The target was a metal-binding protein from Propionibacteriaceae, possibly a single domain of it. Its binding site combined a helical face of mixed hydrophobic and charged residues with a short stretch of strand and several loops, one bearing a tryptophan.

Target sequence: MLSYAVHEHHRCVPVDDYTRDFVDVPRFVEFCRACPQHDQTWACPEFDFDPRDVWARYSWIHLIAFSMDFDPDQRRTGWERDELTREVMDTFHREKKRALRTMIRLRNRVPGSQVLGAGSCELCRVCTRQQGRPCRLPQLLVHSMESMGADVEATSRELFDHPIEWSDGTSLPDSYVIVMGLVCNQPDLPPDAWGTPRHGVAARPSARAVKAQ

The starting design was a 69-residue minibinder with three helices: GDTLRDRFKRKMKRYVKRLKRLARKSKRKKKGKEFIKFLDDNFYLLMFYFFVYPQAARKIKAKYLKAIQ

Computed backbone of the complex, before any changes:
Amino acid sequence: MLSYAVHEHHRCVPVDDYTRDFVDVPRFVEFCRACPQHDQTWACPEFDFDPRDVWARYSWIHLIAFSMDFDPDQRRTGWERDELTREVMDTFHREKKRALRTMIRLRNRVPGSQVLGAGSCELCRVCTRQQGRPCRLPQLLVHSMESMGADVEATSRELFDHPIEWSDGTSLPDSYVIVMGLVCNQPDLPPDAWGTPRHGVAARPSARAVKAQ
Amino acid sequence: GDTLRDRFKRKMKRYVKRLKRLARKSKRKKKGKEFIKFLDDNFYLLMFYFFVYPQAARKIKAKYLKAIQ
Repeated sequence: MLSYAVHEHHRCVPVDDYTRDFVDVPRFVEFCRACPQHDQTWACPEFDFDPRDVWARYSWIHLIAFSMDFDPDQRRTGWERDELTREVMDTFHREKKRALRTMIRLRNRVPGSQVLGAGSCELCRVCTRQQGRPCRLPQLLVHSMESMGADVEATSRELFDHPIEWSDGTSLPDSYVIVMGLVCNQPDLPPDAWGTPRHGVAARPSARAVKAQ
Repeated sequence: GDTLRDRFKRKMKRYVKRLKRLARKSKRKKKGKEFIKFLDDNFYLLMFYFFVYPQAARKIKAKYLKAIQ
């Protein structure tokens, strides 16, 4: 089992600036079409709308990076590749679900906002899209940053100082990161808009980005 | 019932089989064999990156596909 802490980092950026610097809908939608998960979930169908119209509805994006910072003893080489892959996938799956619920709670506190998630939907054993039926969990249904044309690798590197590190499958990098966004029409979030309040509940350490940089 | 990881693994196996067919049909036989070896040696790493960082995984795939064209 991997040992790590989760840190949350926040940046608020005007949508016009973010889309100019980090969004290329034709390029990154084509990457999504090449994904083995494409069109298998309600989160990543072949869209009948232009993702640019999503960005056009909003003035601000609140970007949240959830970094899983591994303990130093976990970063040594010598992991079996299959074992490391299983451990990282299990960890990422668990932390993606936790991050999504944090973003949904944030959405519920910000009128008119929309959550953009990370990667593929993992909430159901078999997505009802494969059965031709409506989503079972519509309140948790989000599209990913990637599916809206965002360059998540560049976002992580340039806005969060977190370049994606590759491994040979036998070691961990210093951290992995999950980047999600809330697009909305307000530059500030309520002070208690994030997840579980700090009082009376053990919380993971967090860092906050400077707003609107 | 299968887990989400088991279902994703089966999708990745089918996807990798398609990539291997492309590599076997390449006129650049040495590069095609290198791609097949890469796919075999790194299956679980590719499964991880397509799951976690799909944009980065597609970049690696595109590099190999360009090399066999």

Binder helix 1 lay against the target's Pro36, Gln37, Arg86 and Met89. Helix 2 reached target Thr85, Val88, Phe92 and the Trp166 loop, while helix 3 met target Phe28, Phe31, Glu153 and Trp166. All structures and binding outcomes described here came from computation, and none was measured.

## Trial 1: D2Y

Binder Asp2, in the N-terminal loop, only grazed target Arg125. Tyrosine was predicted to leave binding about the same. It made no lasting contact, suggesting that this position contributed little. The starting design remained the template, the best design so far, which was replaced only when a variant improved on it.

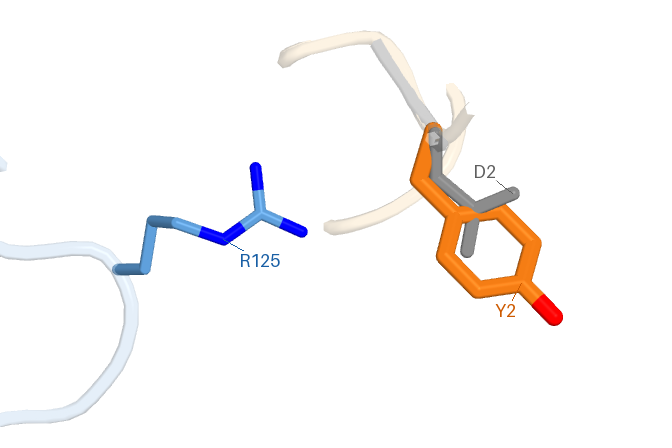
D2Y near target Arg125, with the old binder laid onto the new pose, the old side chain gray, the new one orange and the target's residues blue. Throughout, dashed lines are the polar contacts of just the one model drawn; the discussion ignores those that don't recur across predictions.

## Trial 2: M47V

Met47, on binder helix 2, lightly touched target Thr85 and Met89. Predicted binding was essentially unchanged by the substitution. Valine rested against Met89, so a smaller hydrophobic side chain apparently sufficed.

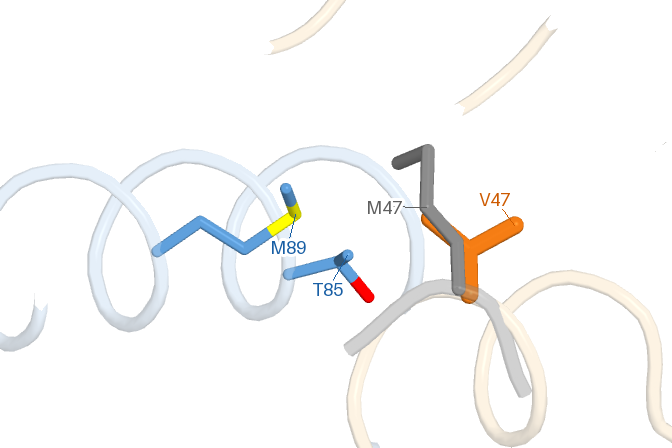
M47V with target Thr85 and Met89.

## Trial 3: R7K

Arg7, on binder helix 1, lay against target Arg125 and hydrogen-bonded to its backbone. Lysine made no appreciable difference to predicted binding. It lost the packing but kept both the hydrogen bond and the close approach of positive charges, which probably explains the similar result.

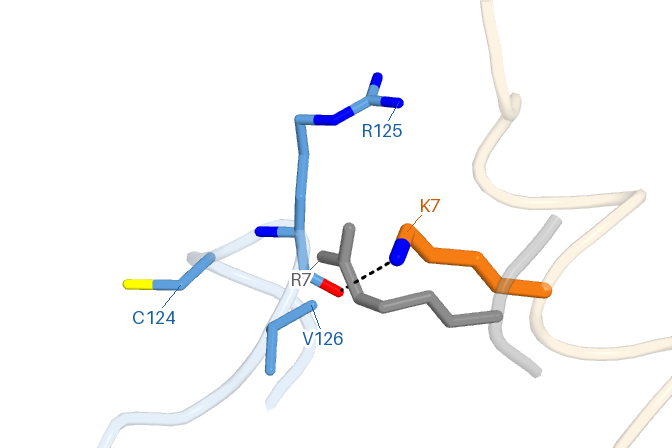
R7K with target Cys124, Arg125 and Val126.

## Trial 4: Q55R and I60V

On binder helix 3, Gln55 touched target Phe28, Glu146 and Asp151 and hydrogen-bonded to the backbone of Ala150 and Val152, while Ile60 met target Trp166. Together, the substitutions were predicted to impair binding. The complex could not be modelled reliably, leaving the new contacts unknown. Arginine may have been too long for the glutamine's niche, although this trial could not separate the two changes.

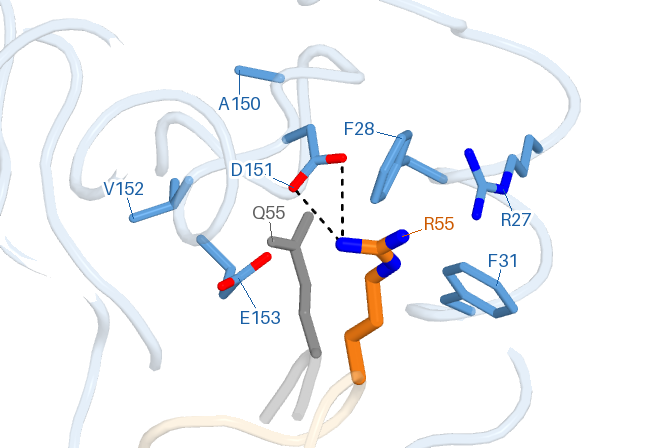
Q55R with target Phe28, Phe31 and Ala150 through Glu153.

## Trial 5: I60Q

Binder Ile60, which leaned on target Trp166, was replaced alone. Predicted binding held steady. Glutamine kept that contact, and binder Tyr49 gained a hydrogen bond to the backbone of target Glu165. Position 60 seemed not to require a strictly hydrophobic side chain.

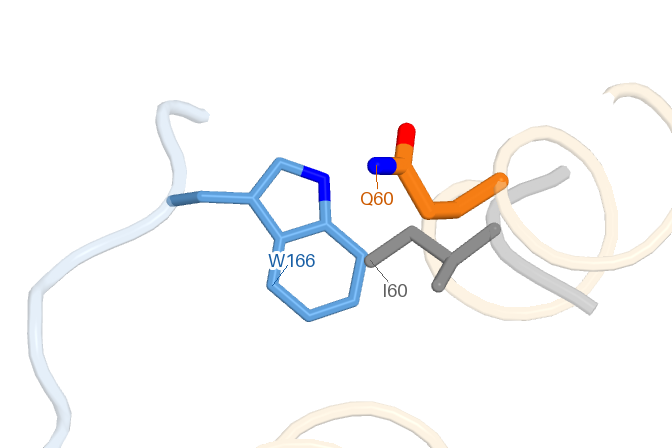
I60Q beside target Trp166.

## Trial 6: M47Y and I60V

Binder Met47 brushed target Thr85 and Met89, and binder Ile60 contacted target Trp166. The pair was predicted neither to improve nor to impair binding. Tyrosine met Met89 and valine kept the Trp166 contact, while the pose shifted and binder Phe51 traded target Met89 and Glu122 for Pro36. Tolerance of I60V here pointed to Q55R as the likelier problem in trial 4.

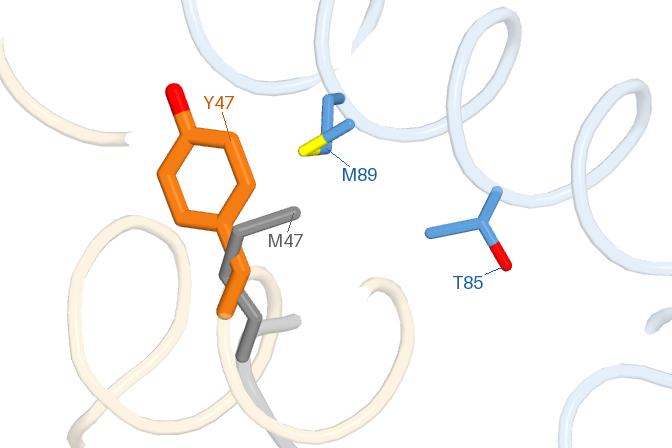
M47Y with target Thr85 and Met89.

## Trial 7: D41E

Asp41, on binder helix 2, had no persistent contact with the target. The substitution had little effect on computed binding. Glutamate found no partner either, consistent with a position outside the interface.

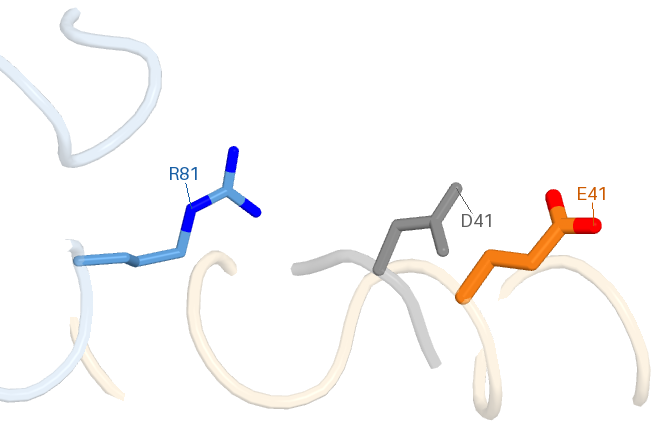
D41E with target Arg81.

## Trial 8: L45H and Y49W

On binder helix 2, Leu45 touched target Asp168, while Tyr49 lay against target Trp166 and hydrogen-bonded to the Ser167 backbone. Binding was predicted to stay much the same. Histidine retained the Asp168 contact, and tryptophan spread across target Ile164 through Ser167 without the hydrogen bond. Broader contact may simply have offset the lost bond.

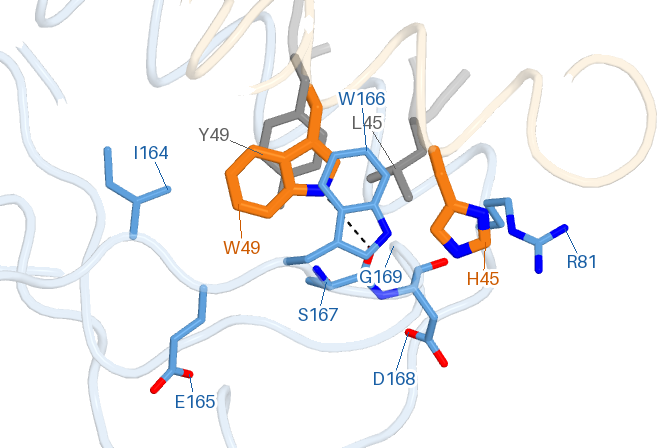
Y49W and L45H with target Arg81 and Ile164 through Gly169.

## Trial 9: F8L and Q55R

Phe8, on binder helix 1, contacted target Gln37 and Met89, and binder Gln55 held its hydrogen bonds to the backbone of target Ala150 and Val152. This combination was predicted to impair binding. No dependable model of the complex emerged. Q55R was shared with trial 4, making it the likely cause, though a cost from F8L could not be excluded.

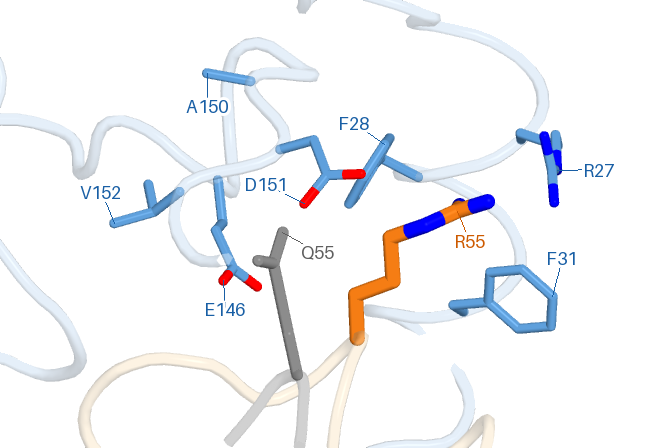
Q55R with target Phe28, Glu146 and Ala150 through Val152.

## Trial 10: R5F

Arg5, on binder helix 1, touched target Met89 and Arg86, placing two positive charges close together. Phenylalanine was predicted to improve binding, and R5F entered the template. The ring lay against target Asp82, Thr85 and Arg86, while binder Lys11 and Met47 gained contacts with target Pro36 and Thr85, respectively. The substitution plausibly relieved repulsion while supplying a broad nonpolar face to cover the target helix.

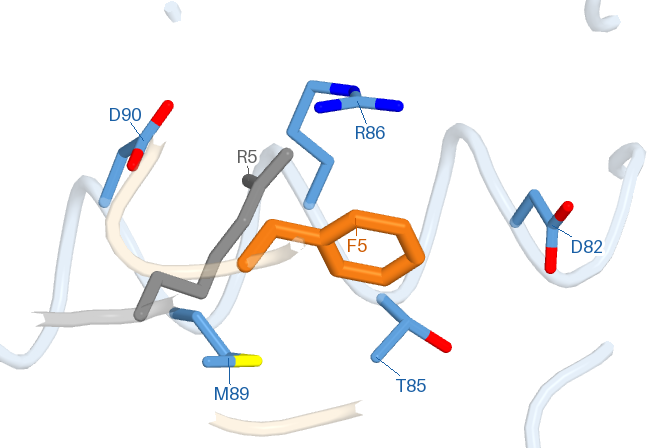
R5F with target Asp82, Thr85, Arg86 and Met89.

## Trial 11: Y15F and Q55L

Tyr15, on binder helix 1, touched target Pro36 and hydrogen-bonded to the Ala34 backbone. Binder Gln55 met target Phe28 and Glu146 and bonded to the backbone of Ala150 and Val152. Predicted binding scarcely moved. Phenylalanine rested on Ala34 and Pro36, whereas leucine made only glancing contacts. The lost hydrogen bonds appeared dispensable, so arginine's earlier trouble at position 55 more likely reflected its size or charge.

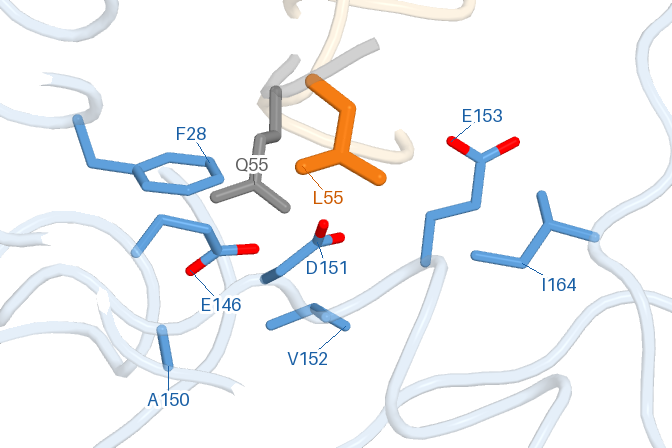
Q55L with target Phe28, Glu146 and Ala150 through Glu153.

## Trial 12: Y49G

Binder Tyr49 set its ring against target Trp166 and hydrogen-bonded to the Ser167 backbone. Removing the side chain was predicted to improve binding greatly, and Y49G joined R5F in the template. Glycine itself hardly reached Trp166, but binder Leu45 and Phe48 now contacted it, and binder Tyr44 reached target Asp168. A few contacts elsewhere disappeared, including a salt bridge from binder Asp2 to target Arg125. A bulky residue at 49, whether tyrosine or tryptophan, may have kept helix 2 from settling against the target loop.

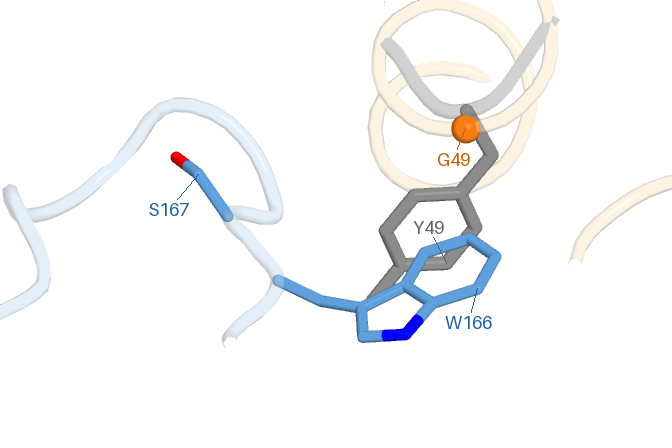
Y49G with target Trp166 and Ser167.

## Trial 13: K61I

Lys61, on binder helix 3, hydrogen-bonded to the backbone of target Ala34. Isoleucine left predicted binding roughly level. It made no stable contact, and helix 2 exchanged several contacts around the target's Trp166 loop. The lysine's bond was probably worth little, as is common when water competes for the same groups.

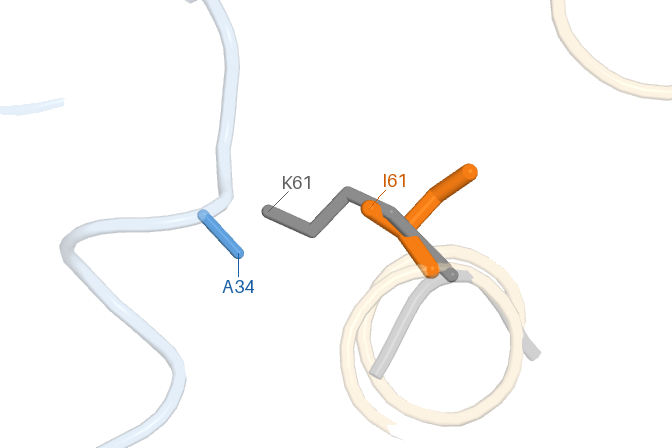
K61I near target Ala34.

## Trial 14: A57V

Ala57, on binder helix 3, just reached target Trp166. Valine was predicted to impair binding. It made fuller contact with the tryptophan, but binder Ile60 lost its own. The branched side chain may have crowded the ring, and valine also suits a helix less well than alanine does.

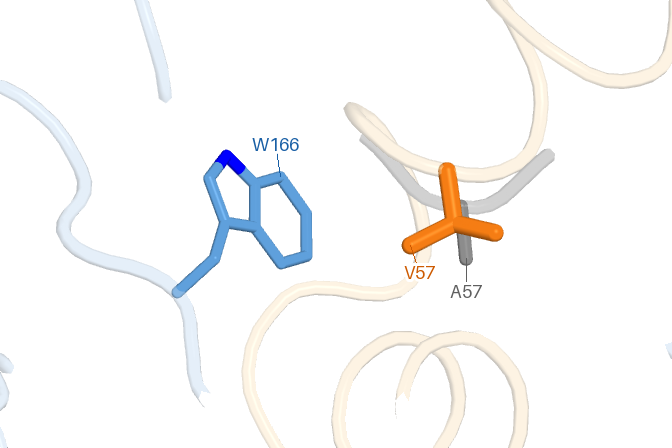
A57V beside target Trp166.

## Trial 15: F5V

Binder Phe5 covered target Asp82, Thr85 and Arg86. This substitution was predicted to impair binding severely. Valine touched target Arg86 and Met89, as the original arginine had, and missed Asp82 and Thr85. Since valine is also uncharged, phenylalanine's advantage probably depended on its size and shape as well as any relief of repulsion.

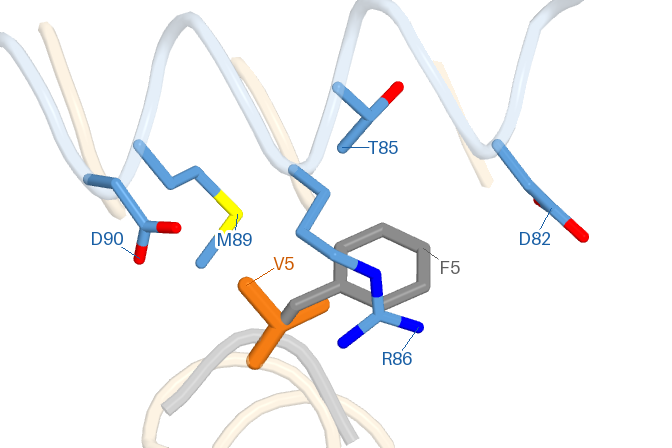
F5V with target Asp82, Thr85, Arg86 and Met89.

## Trial 16: F48L and R58G

Phe48, on binder helix 2, contacted target Val88, Glu165 through Ser167, and Tyr176. Arg58, on binder helix 3, lay against target Phe31 and Cys35. The two substitutions were predicted to improve binding, and both were carried into the template. Leucine met target Thr85, Val88 and Ser167, glycine only skimmed Phe31, and binder Val52 and Tyr53 gained contact with Tyr176. Smaller side chains may have let their neighbors fit better, but neither substitution was tested alone.

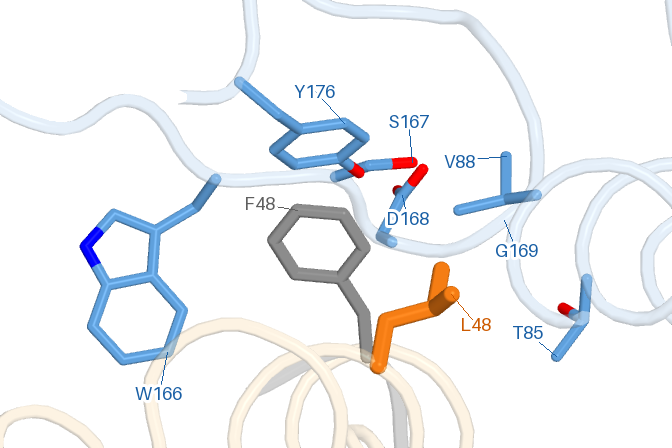
F48L with target Thr85, Val88, Trp166, Ser167 and Tyr176.

## Trial 17: V52K

Val52, at the end of binder helix 2, sat against target Phe92 and Tyr176. Lysine was predicted to impair binding. It touched the same two rings, so those contacts alone did not explain the loss. A likely cost was stripping water from a charged group in an aromatic pocket.

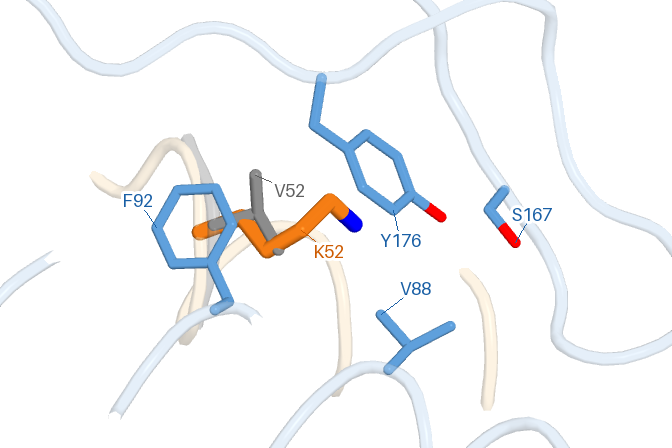
V52K with target Val88, Phe92, Ser167 and Tyr176.

## The final design and the target's preferences

The best design overall was the template from trial 16, carrying R5F, F48L, Y49G and R58G. It was predicted to bind far better than the starting design, and its interface was modelled with confidence.

Final sequence: GDTLFDRFKRKMKRYVKRLKRLARKSKRKKKGKEFIKFLDDNFYLLMLGFFVYPQAAGKIKAKYLKAIQ

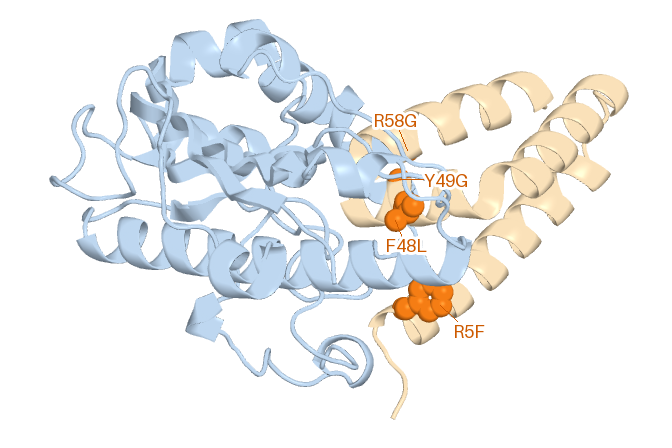
The whole final complex, with the target pale blue, the binder pale orange and the side chains that differ from the start as orange spheres.

The predictions favored a large aromatic side chain at binder position 5, covering target Asp82, Thr85 and Arg86, and glycine at 49, beside target Trp166. Leucine at 48 and glycine at 58 were favored as a pair. Binder Leu48, Phe51, Val52 and Tyr53 formed a hydrophobic center against target Val88, Met89, Phe92, Ile164 and Tyr176, although positions 51 and 53 were never varied. Binder Leu45, Ala56, Ala57 and Ile60 surrounded target Trp166. Positions 2, 7, 41, 47, 60 and 61 accepted other residues without predicted gain.

The predictions argued against arginine or valine at binder position 5, valine at 57, lysine at 52 and probably arginine at 55. Overall, they favored an aromatic ring against the target helix, an uncharged center, and small side chains at 49 and 57 that left room for the target's Trp166.